# Side-chain swaps in a nanobody against a PqqD family protein

The target is an HPr-rel-A system PqqD family protein from Noviherbaspirillum, possibly a single domain of it.

Target sequence: MQWRIIDENALQLRFWDGEFVVYNALSGDIHVLDERAAHILQALQQAPADVLSLVQRFAIEWQCEPSDDLQQEIEMTVSDMHALALVERA

The site combines a largely hydrophobic strand surface (L13, R14, F15 and F20) with helical residues (E35, A38, H39, Q42, I60, E61 and W62) and the loop residue Q63. The binder is a nanobody, numbered sequentially along its chain.

Starting design: QVQLQESGGGLVQAGGSLRLSCAASGSTSSISSMGWYRQAPGKEREFVAAIFSIGVTDYADSVKGRFTISRDNAKNTVYLQMNSLKPEDTAVYYCAVRLWRDPEFSYWGQGTQVTVSS

The two are predicted to dock like this:
């Protein structure tokens, strides 16, 4: 199952007052993301991806095991972003 | 595990421009952010600018609008374009790197001198 951002030009990531913030120009909403969530969102801005490919990439970049726990973290993060209308099924 | 190579410092007249470079090598896929700090004689090291691997930037208030940080992702190189330089910008500029797993910057360059004359 692939995921993608809702619109290529709608999401703006910023670093503001020590936090990562995404502005959604379609809804007008602002969401605070932790750094890992911002990283996942940015990866999906570059290209659609499935959770398995994200696990393989981020295990290297975050210097951790490509474990079931990492997969669950990424799945939960993508699910949360979907509930916030930031990403959709591709 | 990360090695930093700085360049671009020098002497410049007030109002002038200078471009600093810092190339990272080693375990570069794990870099979360790269940045610049500076230290003037008799003062504490202070934050100048940072760029996160995800592309967002942060600047000290004293340099906003004059300095621009950028990154070449393919080369893991960060640049600091310094315009409208003032004598108070005179300092040793240090490149720094933070890894995703670390809460703080943990790799530092040896520094490059920037001197702004009147």
């Amino acid at each position: 199952m692939q995921w993608r951002i809702i619109d290529e030009n709608a999401l703006q990531l910023r670093f503001w007052d020590g936090e990562f913030v995404v502005y959604n120009a379609l809804s007008g909403d602002i969401h605070v993301l932790d750094e890992r969530a911002a990283h996942i969102l940015q990866a999906l801005q570059q290209a659609p991806a499935d959770v398995l490919s994200l696990v393989q990439r981020f295990a290297i970049e975050w210097q951790c095991e490509p474990s079931d726990d990492l997969q669950q973290e990424i799945e939960m993060t993508v699910s949360d972003m979907h509930a916030l209308a930031l990403v959709e099924r591709a | 595990q990360v090695q930093l190579q700085e360049s671009g410092g020098g002497l410049v007249q007030a109002g002038g421009s200078l471009r600093l470079s810092c190339a990272a090598s080693g375990s570069t896929s794990s870099i979360s952010s790269m940045g610049w700090y500076r230290q003037a004689p008799g003062k504490e090291r202070e934050f100048v600018a940072a760029i996160f691997s995800i592309g967002v930037t942060d600047y000290a208030d004293s340099v906003k609008g004059r300095f621009t940080i950028s990154r070449d992702n393919a080369k893991n190189t960060v640049y600091l374009q310094m315009n409208s330089l003032k004598p108070e910008d005179t300092a040793v500029y240090y490149c720094a790197v933070r890894l995703w797993r670390d809460p703080e910057f943990s790799y530092w360059g040896q520094g490059t001198q920037v001197t702004v004359s009147s």

Its CDR2 loop covers the strands and reaches the helical surface, CDR3 meets the target's E35, H39, W62 and Q63, and CDR1 also touches Q63. None of these nanobodies has been made or assayed, so every structure and binding effect here is computed. Each round tries one swap on the working design, the best so far, and swaps always refer to nanobody residues.

Round 1. S32K is expected to reduce affinity sharply. The original CDR1 serine only grazes the target's E35, and the lysine variant has no reliable pose. A positive charge near a glutamate looks attractive, but this long side chain may lack room. S32 stays.

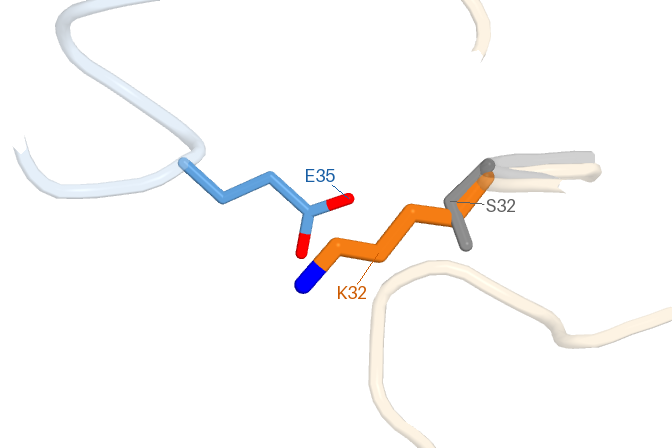
S32K overlaid on the earlier pose near E35, with the old side chain gray, the new one orange and target residues blue. Here and below, any dashes link polar atoms that lie close in one sampled model; the text follows the consensus of the predictions, so the two can differ.

Round 2. With W100Q, the modelled interaction gets much weaker. The CDR3 tryptophan lies against the target's E35, H39 and W62, whereas the glutamine variant cannot be placed with confidence. A flexible amide probably cannot replace the broad, flat indole ring, and the swap is dropped.

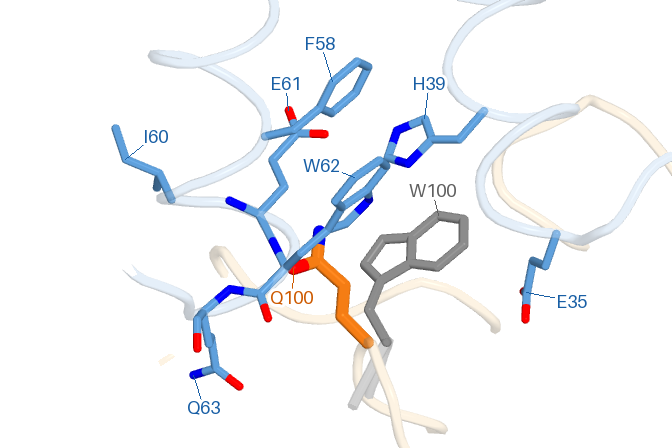
W100Q overlaid on the earlier pose, with target residues including E35, H39 and W62.

Round 3. D58Q leaves predicted affinity about the same. The CDR2 aspartate rests on the target's F15, but the nanobody now adopts a different pose, in which glutamine meets the target's L84. A similar result from another pose says little about how glutamine suits the original site. The working design keeps D58.

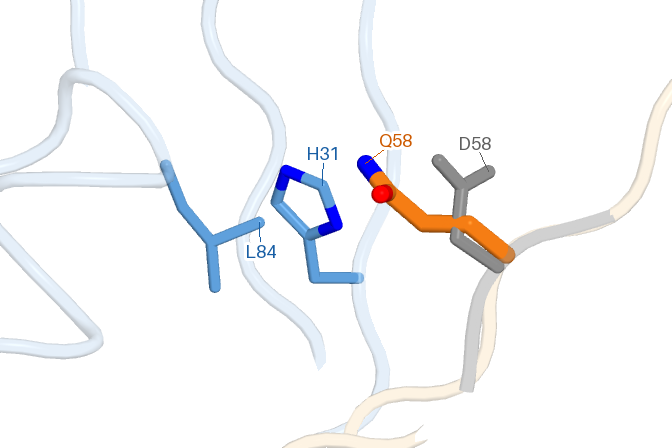
D58Q near target H31 and L84, with the old binder laid onto the new pose.

Round 4. R98Y makes the modelled interaction far weaker. Arginine in CDR3 forms a salt bridge with the target's E35, and with tyrosine no convincing pose emerges. Tyrosine can donate a hydrogen bond but has no positive charge, so losing the ion pair is a likely cause. R98 remains.

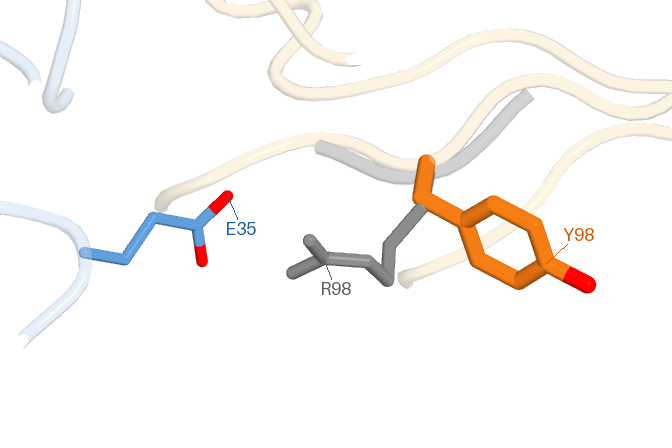
R98Y overlaid on the earlier pose beside target E35.

Round 5. F105P is expected to enhance affinity. Neither phenylalanine nor proline at this CDR3 position touches the target consistently, but elsewhere the nanobody's S30 gains a hydrogen bond to the backbone of target E61. Proline restricts backbone motion and may settle the loop in a useful shape, an indirect effect that the contacts cannot confirm. F105P enters the working design.

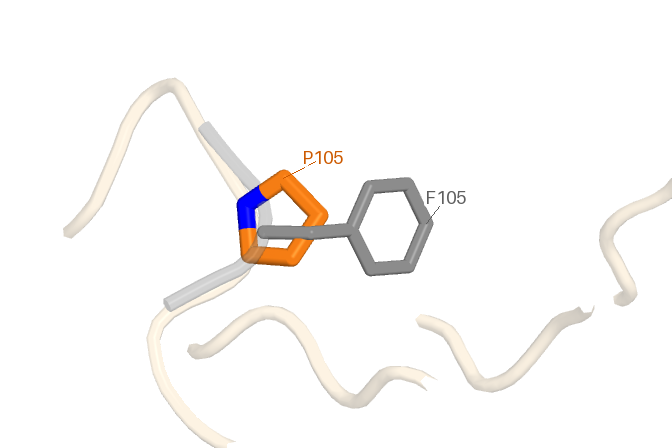
F105P, with no target residue close enough to be drawn.

Round 6. R98L brings a large drop in predicted affinity. The salt bridge to the target's E35 is no longer possible, and the pose becomes uncertain. Leucine can mimic part of arginine's hydrocarbon stem but offers a carboxylate nothing, which again points to the charged tip. The arginine is kept.

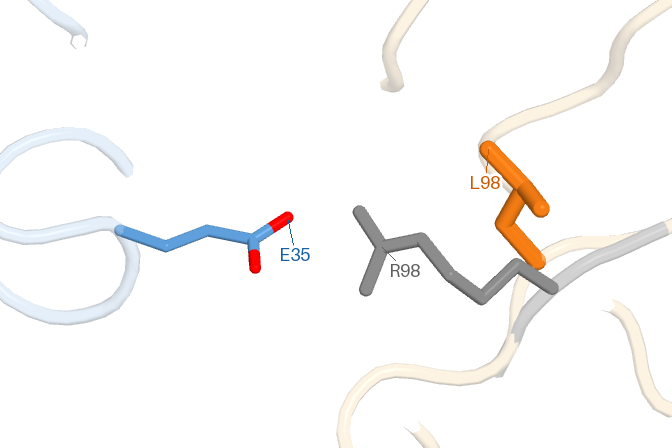
R98L overlaid on the earlier pose, with target E35.

Round 7. After I54Y, the modelled interaction is much weaker. This CDR2 isoleucine nestles against the target's F20, H39 and Q42, where strand and helix meet. The tyrosine variant finds no dependable pose, perhaps because a long, rigid ring does not fit a space suited to a compact aliphatic group. I54 stays.

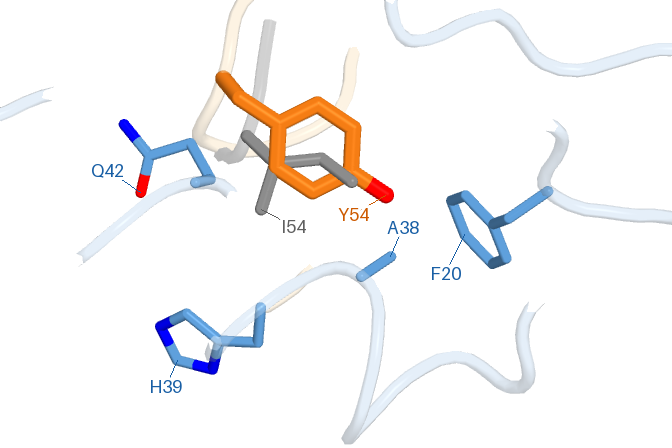
I54Y overlaid on the earlier pose among target F20, A38, H39 and Q42.

Round 8. F52R is expected to reduce affinity greatly. The CDR2 phenylalanine forms an aromatic cluster with the target's F15 and F20, and no trustworthy pose is found with arginine. Although arginine can stack on rings, burying its polar end in this nonpolar patch is probably costly. The swap is set aside.

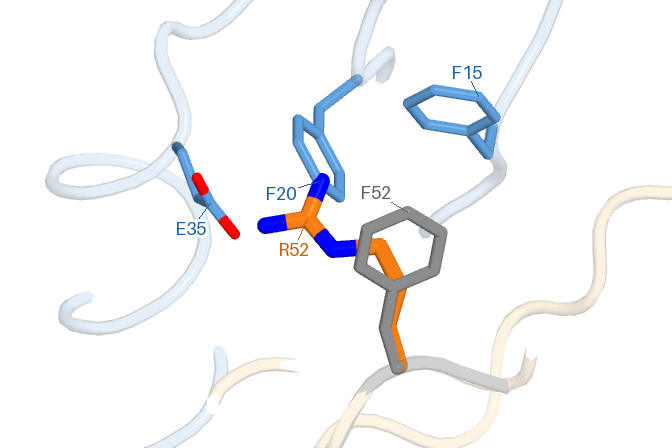
F52R overlaid on the earlier pose near target F15, F20 and E35.

Round 9. D58N weakens the modelled interaction severely. Aspartate touches the target's F15, while the nearly same-sized asparagine leaves the complex without a well-defined pose. The swap removes a charge, yet D58 has no salt bridge with the target, so the contacts do not explain the loss. D58 is retained.

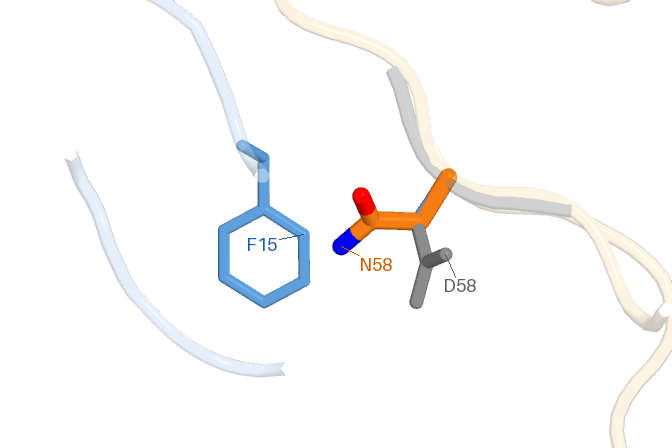
D58N overlaid on the earlier pose beside target F15.

Round 10. S30N is expected to reduce affinity. In the working design, this CDR1 serine hydrogen-bonds to the backbone of target I60 and E61 and leans on Q63. Asparagine instead lies against E61 and Q63 and hydrogen-bonds to Q63, while the nanobody's R101 loses its packing there. The longer side chain may disturb how the two loops share Q63, and it is not adopted.

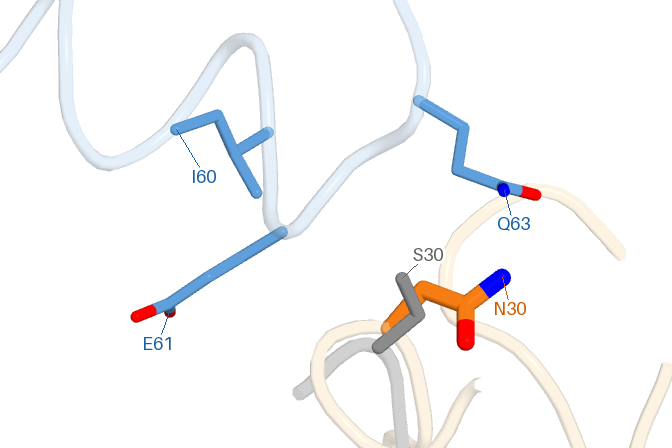
S30N with target I60, E61 and Q63.

Round 11. With V56I, the modelled interaction gets weaker. Both side chains touch the target's L13, R14, F15 and F20 from CDR2, so the added carbon reaches no new partner. The fit against the strands may already be close enough that extra bulk is a burden. The working design is unchanged.

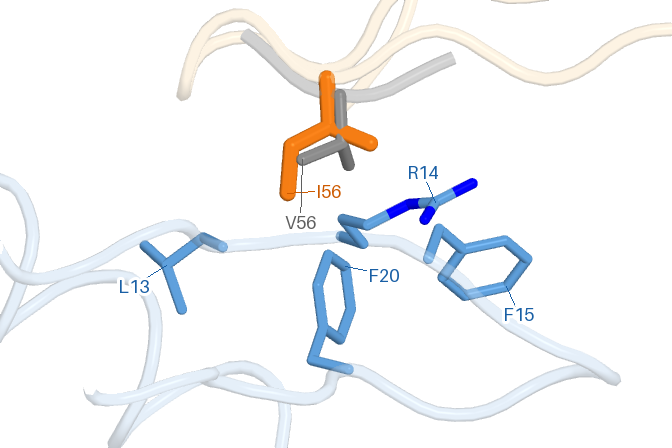
V56I against target L13, R14, F15 and F20.

Round 12. T57V lowers predicted affinity steeply. The CDR2 threonine only brushes the target's F15, yet the valine variant has no reliable pose. Valine keeps the branched shape but lacks the hydroxyl, which might help organize the loop; the target contacts alone do not account for the result. T57 stays.

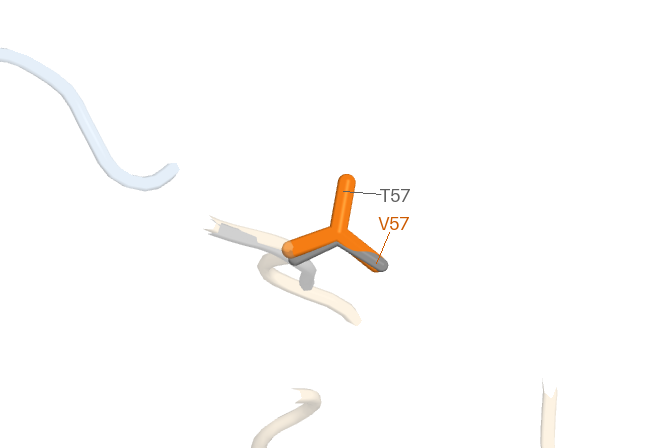
T57V overlaid on the earlier pose, with no target residue near enough to draw.

Round 13. F52Y makes the modelled interaction much weaker. Phenylalanine sits against the target's F15 and F20, and adding just a hydroxyl leaves the pose in doubt. Together with the arginine result, this suggests a snug, nonpolar space with little tolerance for extra length or polarity. F52 is kept.

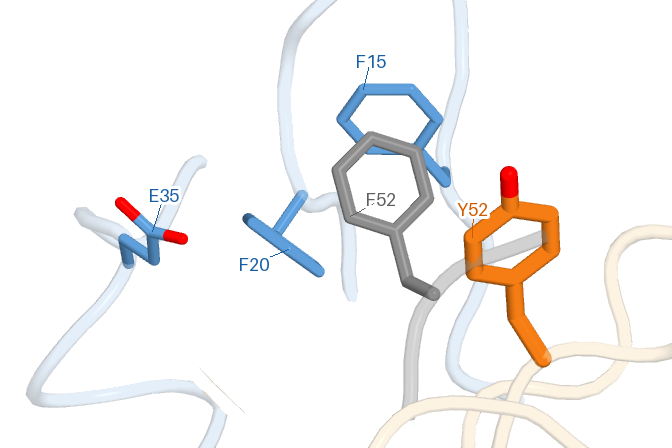
F52Y near target F15, F20 and E35.

Round 14. R101Y is expected to reduce affinity substantially. This CDR3 arginine both hydrogen-bonds to the target's Q63 and lies against it, whereas the tyrosine variant cannot be positioned reliably. A stiff ring presumably lacks the flexible reach and multiple donors that let arginine engage an amide. R101 remains.

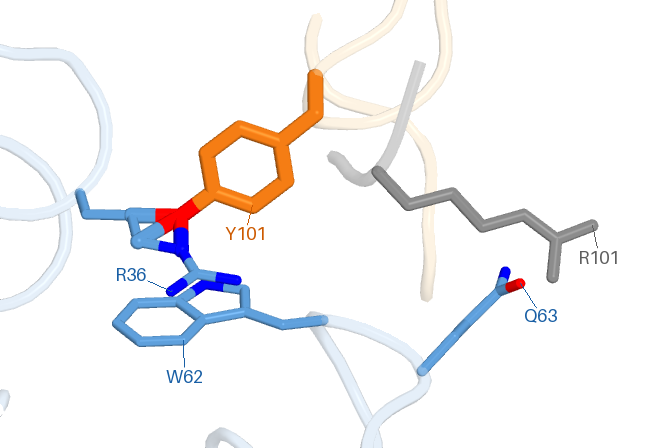
R101Y with target R36, W62 and Q63.

Round 15. W100I causes a large fall in predicted affinity. Tryptophan in the working design spans the target's E35, H39, E61 and W62. Isoleucine still touches E35, H39 and W62 but misses E61, the pose shifts, and the nanobody's S30 loses its hydrogen bond to the E61 backbone. Hydrophobicity alone seems insufficient without the indole's breadth, and W100 stays.

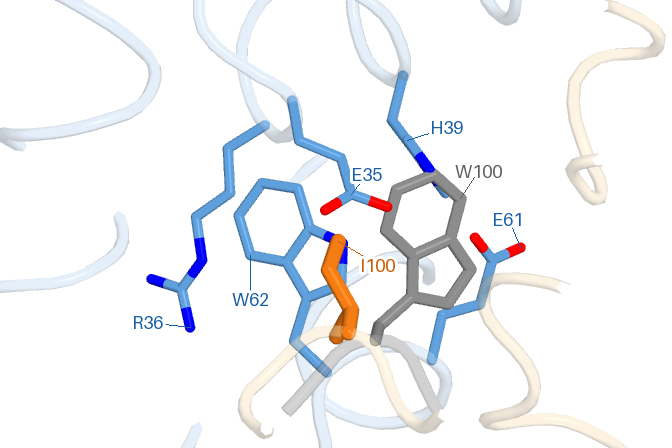
W100I among target E35, R36, H39, E61 and W62.

Round 16. With S30T, the modelled interaction gets stronger. Serine's hydrogen bonds to the backbone of target I60 and E61 disappear, and threonine rests against E61 and Q63. Its added methyl may improve the fit without the disruption seen with asparagine. Since both swaps give up the backbone bonds with opposite outcomes, those bonds do not appear decisive. S30T joins F105P in the working design.

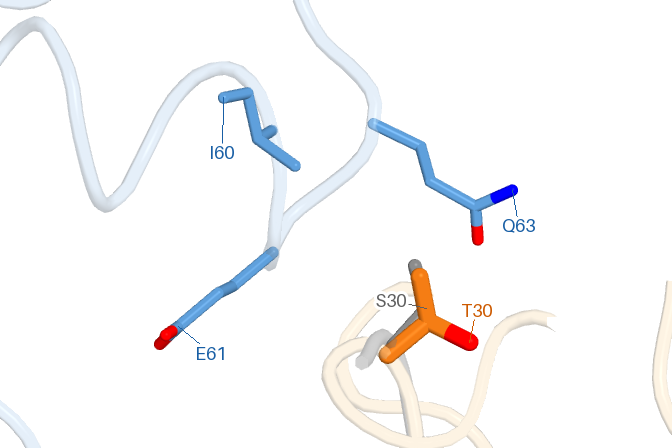
S30T beside target I60, E61 and Q63.

Round 17. V56P is expected to enhance affinity. Proline keeps valine's contacts with the target's L13, R14, F15 and F20, and the nearby nanobody residue I54 picks up contact with target A38. Unlike isoleucine, proline adds no bulk, and its ring may hold CDR2 in a shape that seats the loop more closely. V56P is carried forward.

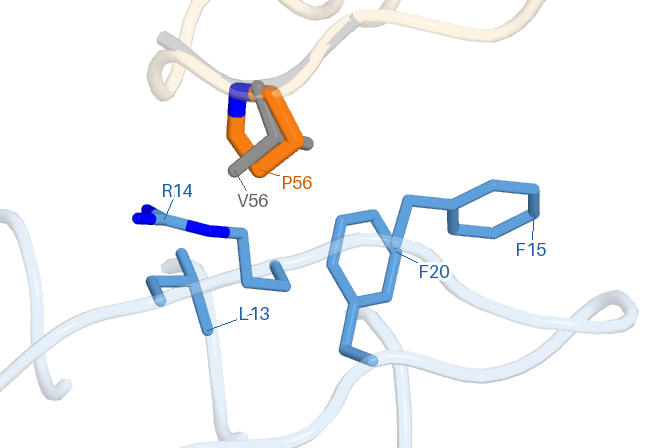
V56P against target L13, R14, F15 and F20.

Round 18. R98H leaves the modelled interaction far weaker. Arginine pairs with the target's E35, while the histidine variant yields no credible pose. Histidine is shorter and mostly uncharged at neutral pH, so, like tyrosine and leucine, it probably cannot sustain the salt bridge. The working design keeps R98.

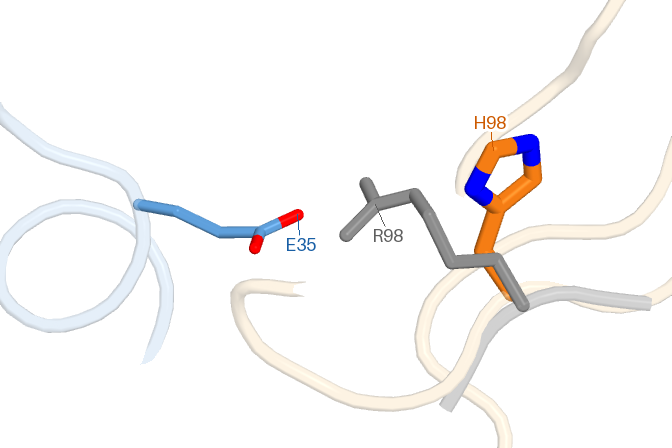
R98H overlaid on the earlier pose near target E35.

Round 19. D58M is expected to reduce affinity sharply. Methionine might seem a better neighbor than aspartate for the target's F15, but the variant has no dependable pose. None of the three replacements tried here clearly preserves the original pose, hinting at a role for aspartate that its target contact does not reveal. D58 stays.

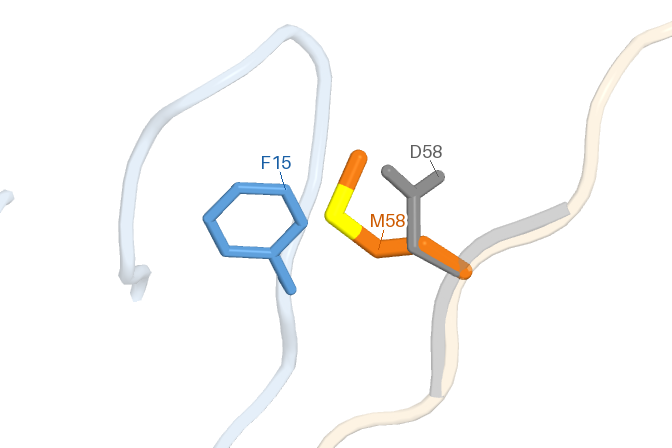
D58M overlaid on the earlier pose, with target F15.

The best design overall is S30T/V56P/F105P, from round 17. Its interface is modelled with confidence, and its predicted interaction is much stronger than that of the starting nanobody.

Final design: QVQLQESGGGLVQAGGSLRLSCAASGSTSTISSMGWYRQAPGKEREFVAAIFSIGPTDYADSVKGRFTISRDNAKNTVYLQMNSLKPEDTAVYYCAVRLWRDPEPSYWGQGTQVTVSS

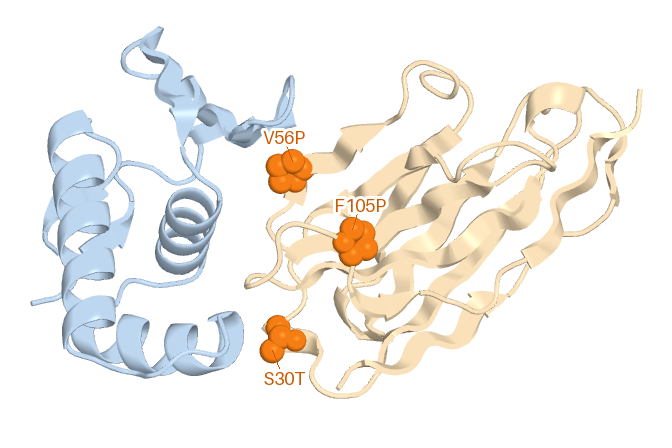
The whole final complex, with the target pale blue, the nanobody pale orange and side chains that differ from the start as orange spheres.

Against the target's strand surface, the predictions favor closely fitting, nonpolar side chains in CDR2. The nanobody's F52 supplies a plain aromatic ring for target F15 and F20, and P56 lies compactly across L13, R14, F15 and F20. Its I54 links target L13 and F20 to the helical A38, H39 and Q42. Larger or more polar replacements at these three positions are best avoided.

On the helices and adjoining loop, the predictions favor the long, positive R98 opposite target E35, the broad ring of W100 across E35, H39, E61 and W62, and the hydrogen-bonding R101 at Q63. A small, branched threonine at nanobody position 30 suits target E61 and Q63. Removing the charge at 98, shrinking the side chain at 100 or putting tyrosine at 101 all carry a heavy predicted cost.

Residues with little target contact matter too. The predictions favor proline at nanobody position 105, possibly for loop shape, and keeping S32, T57 and D58, since a residue at the edge of this interface is not necessarily free to change.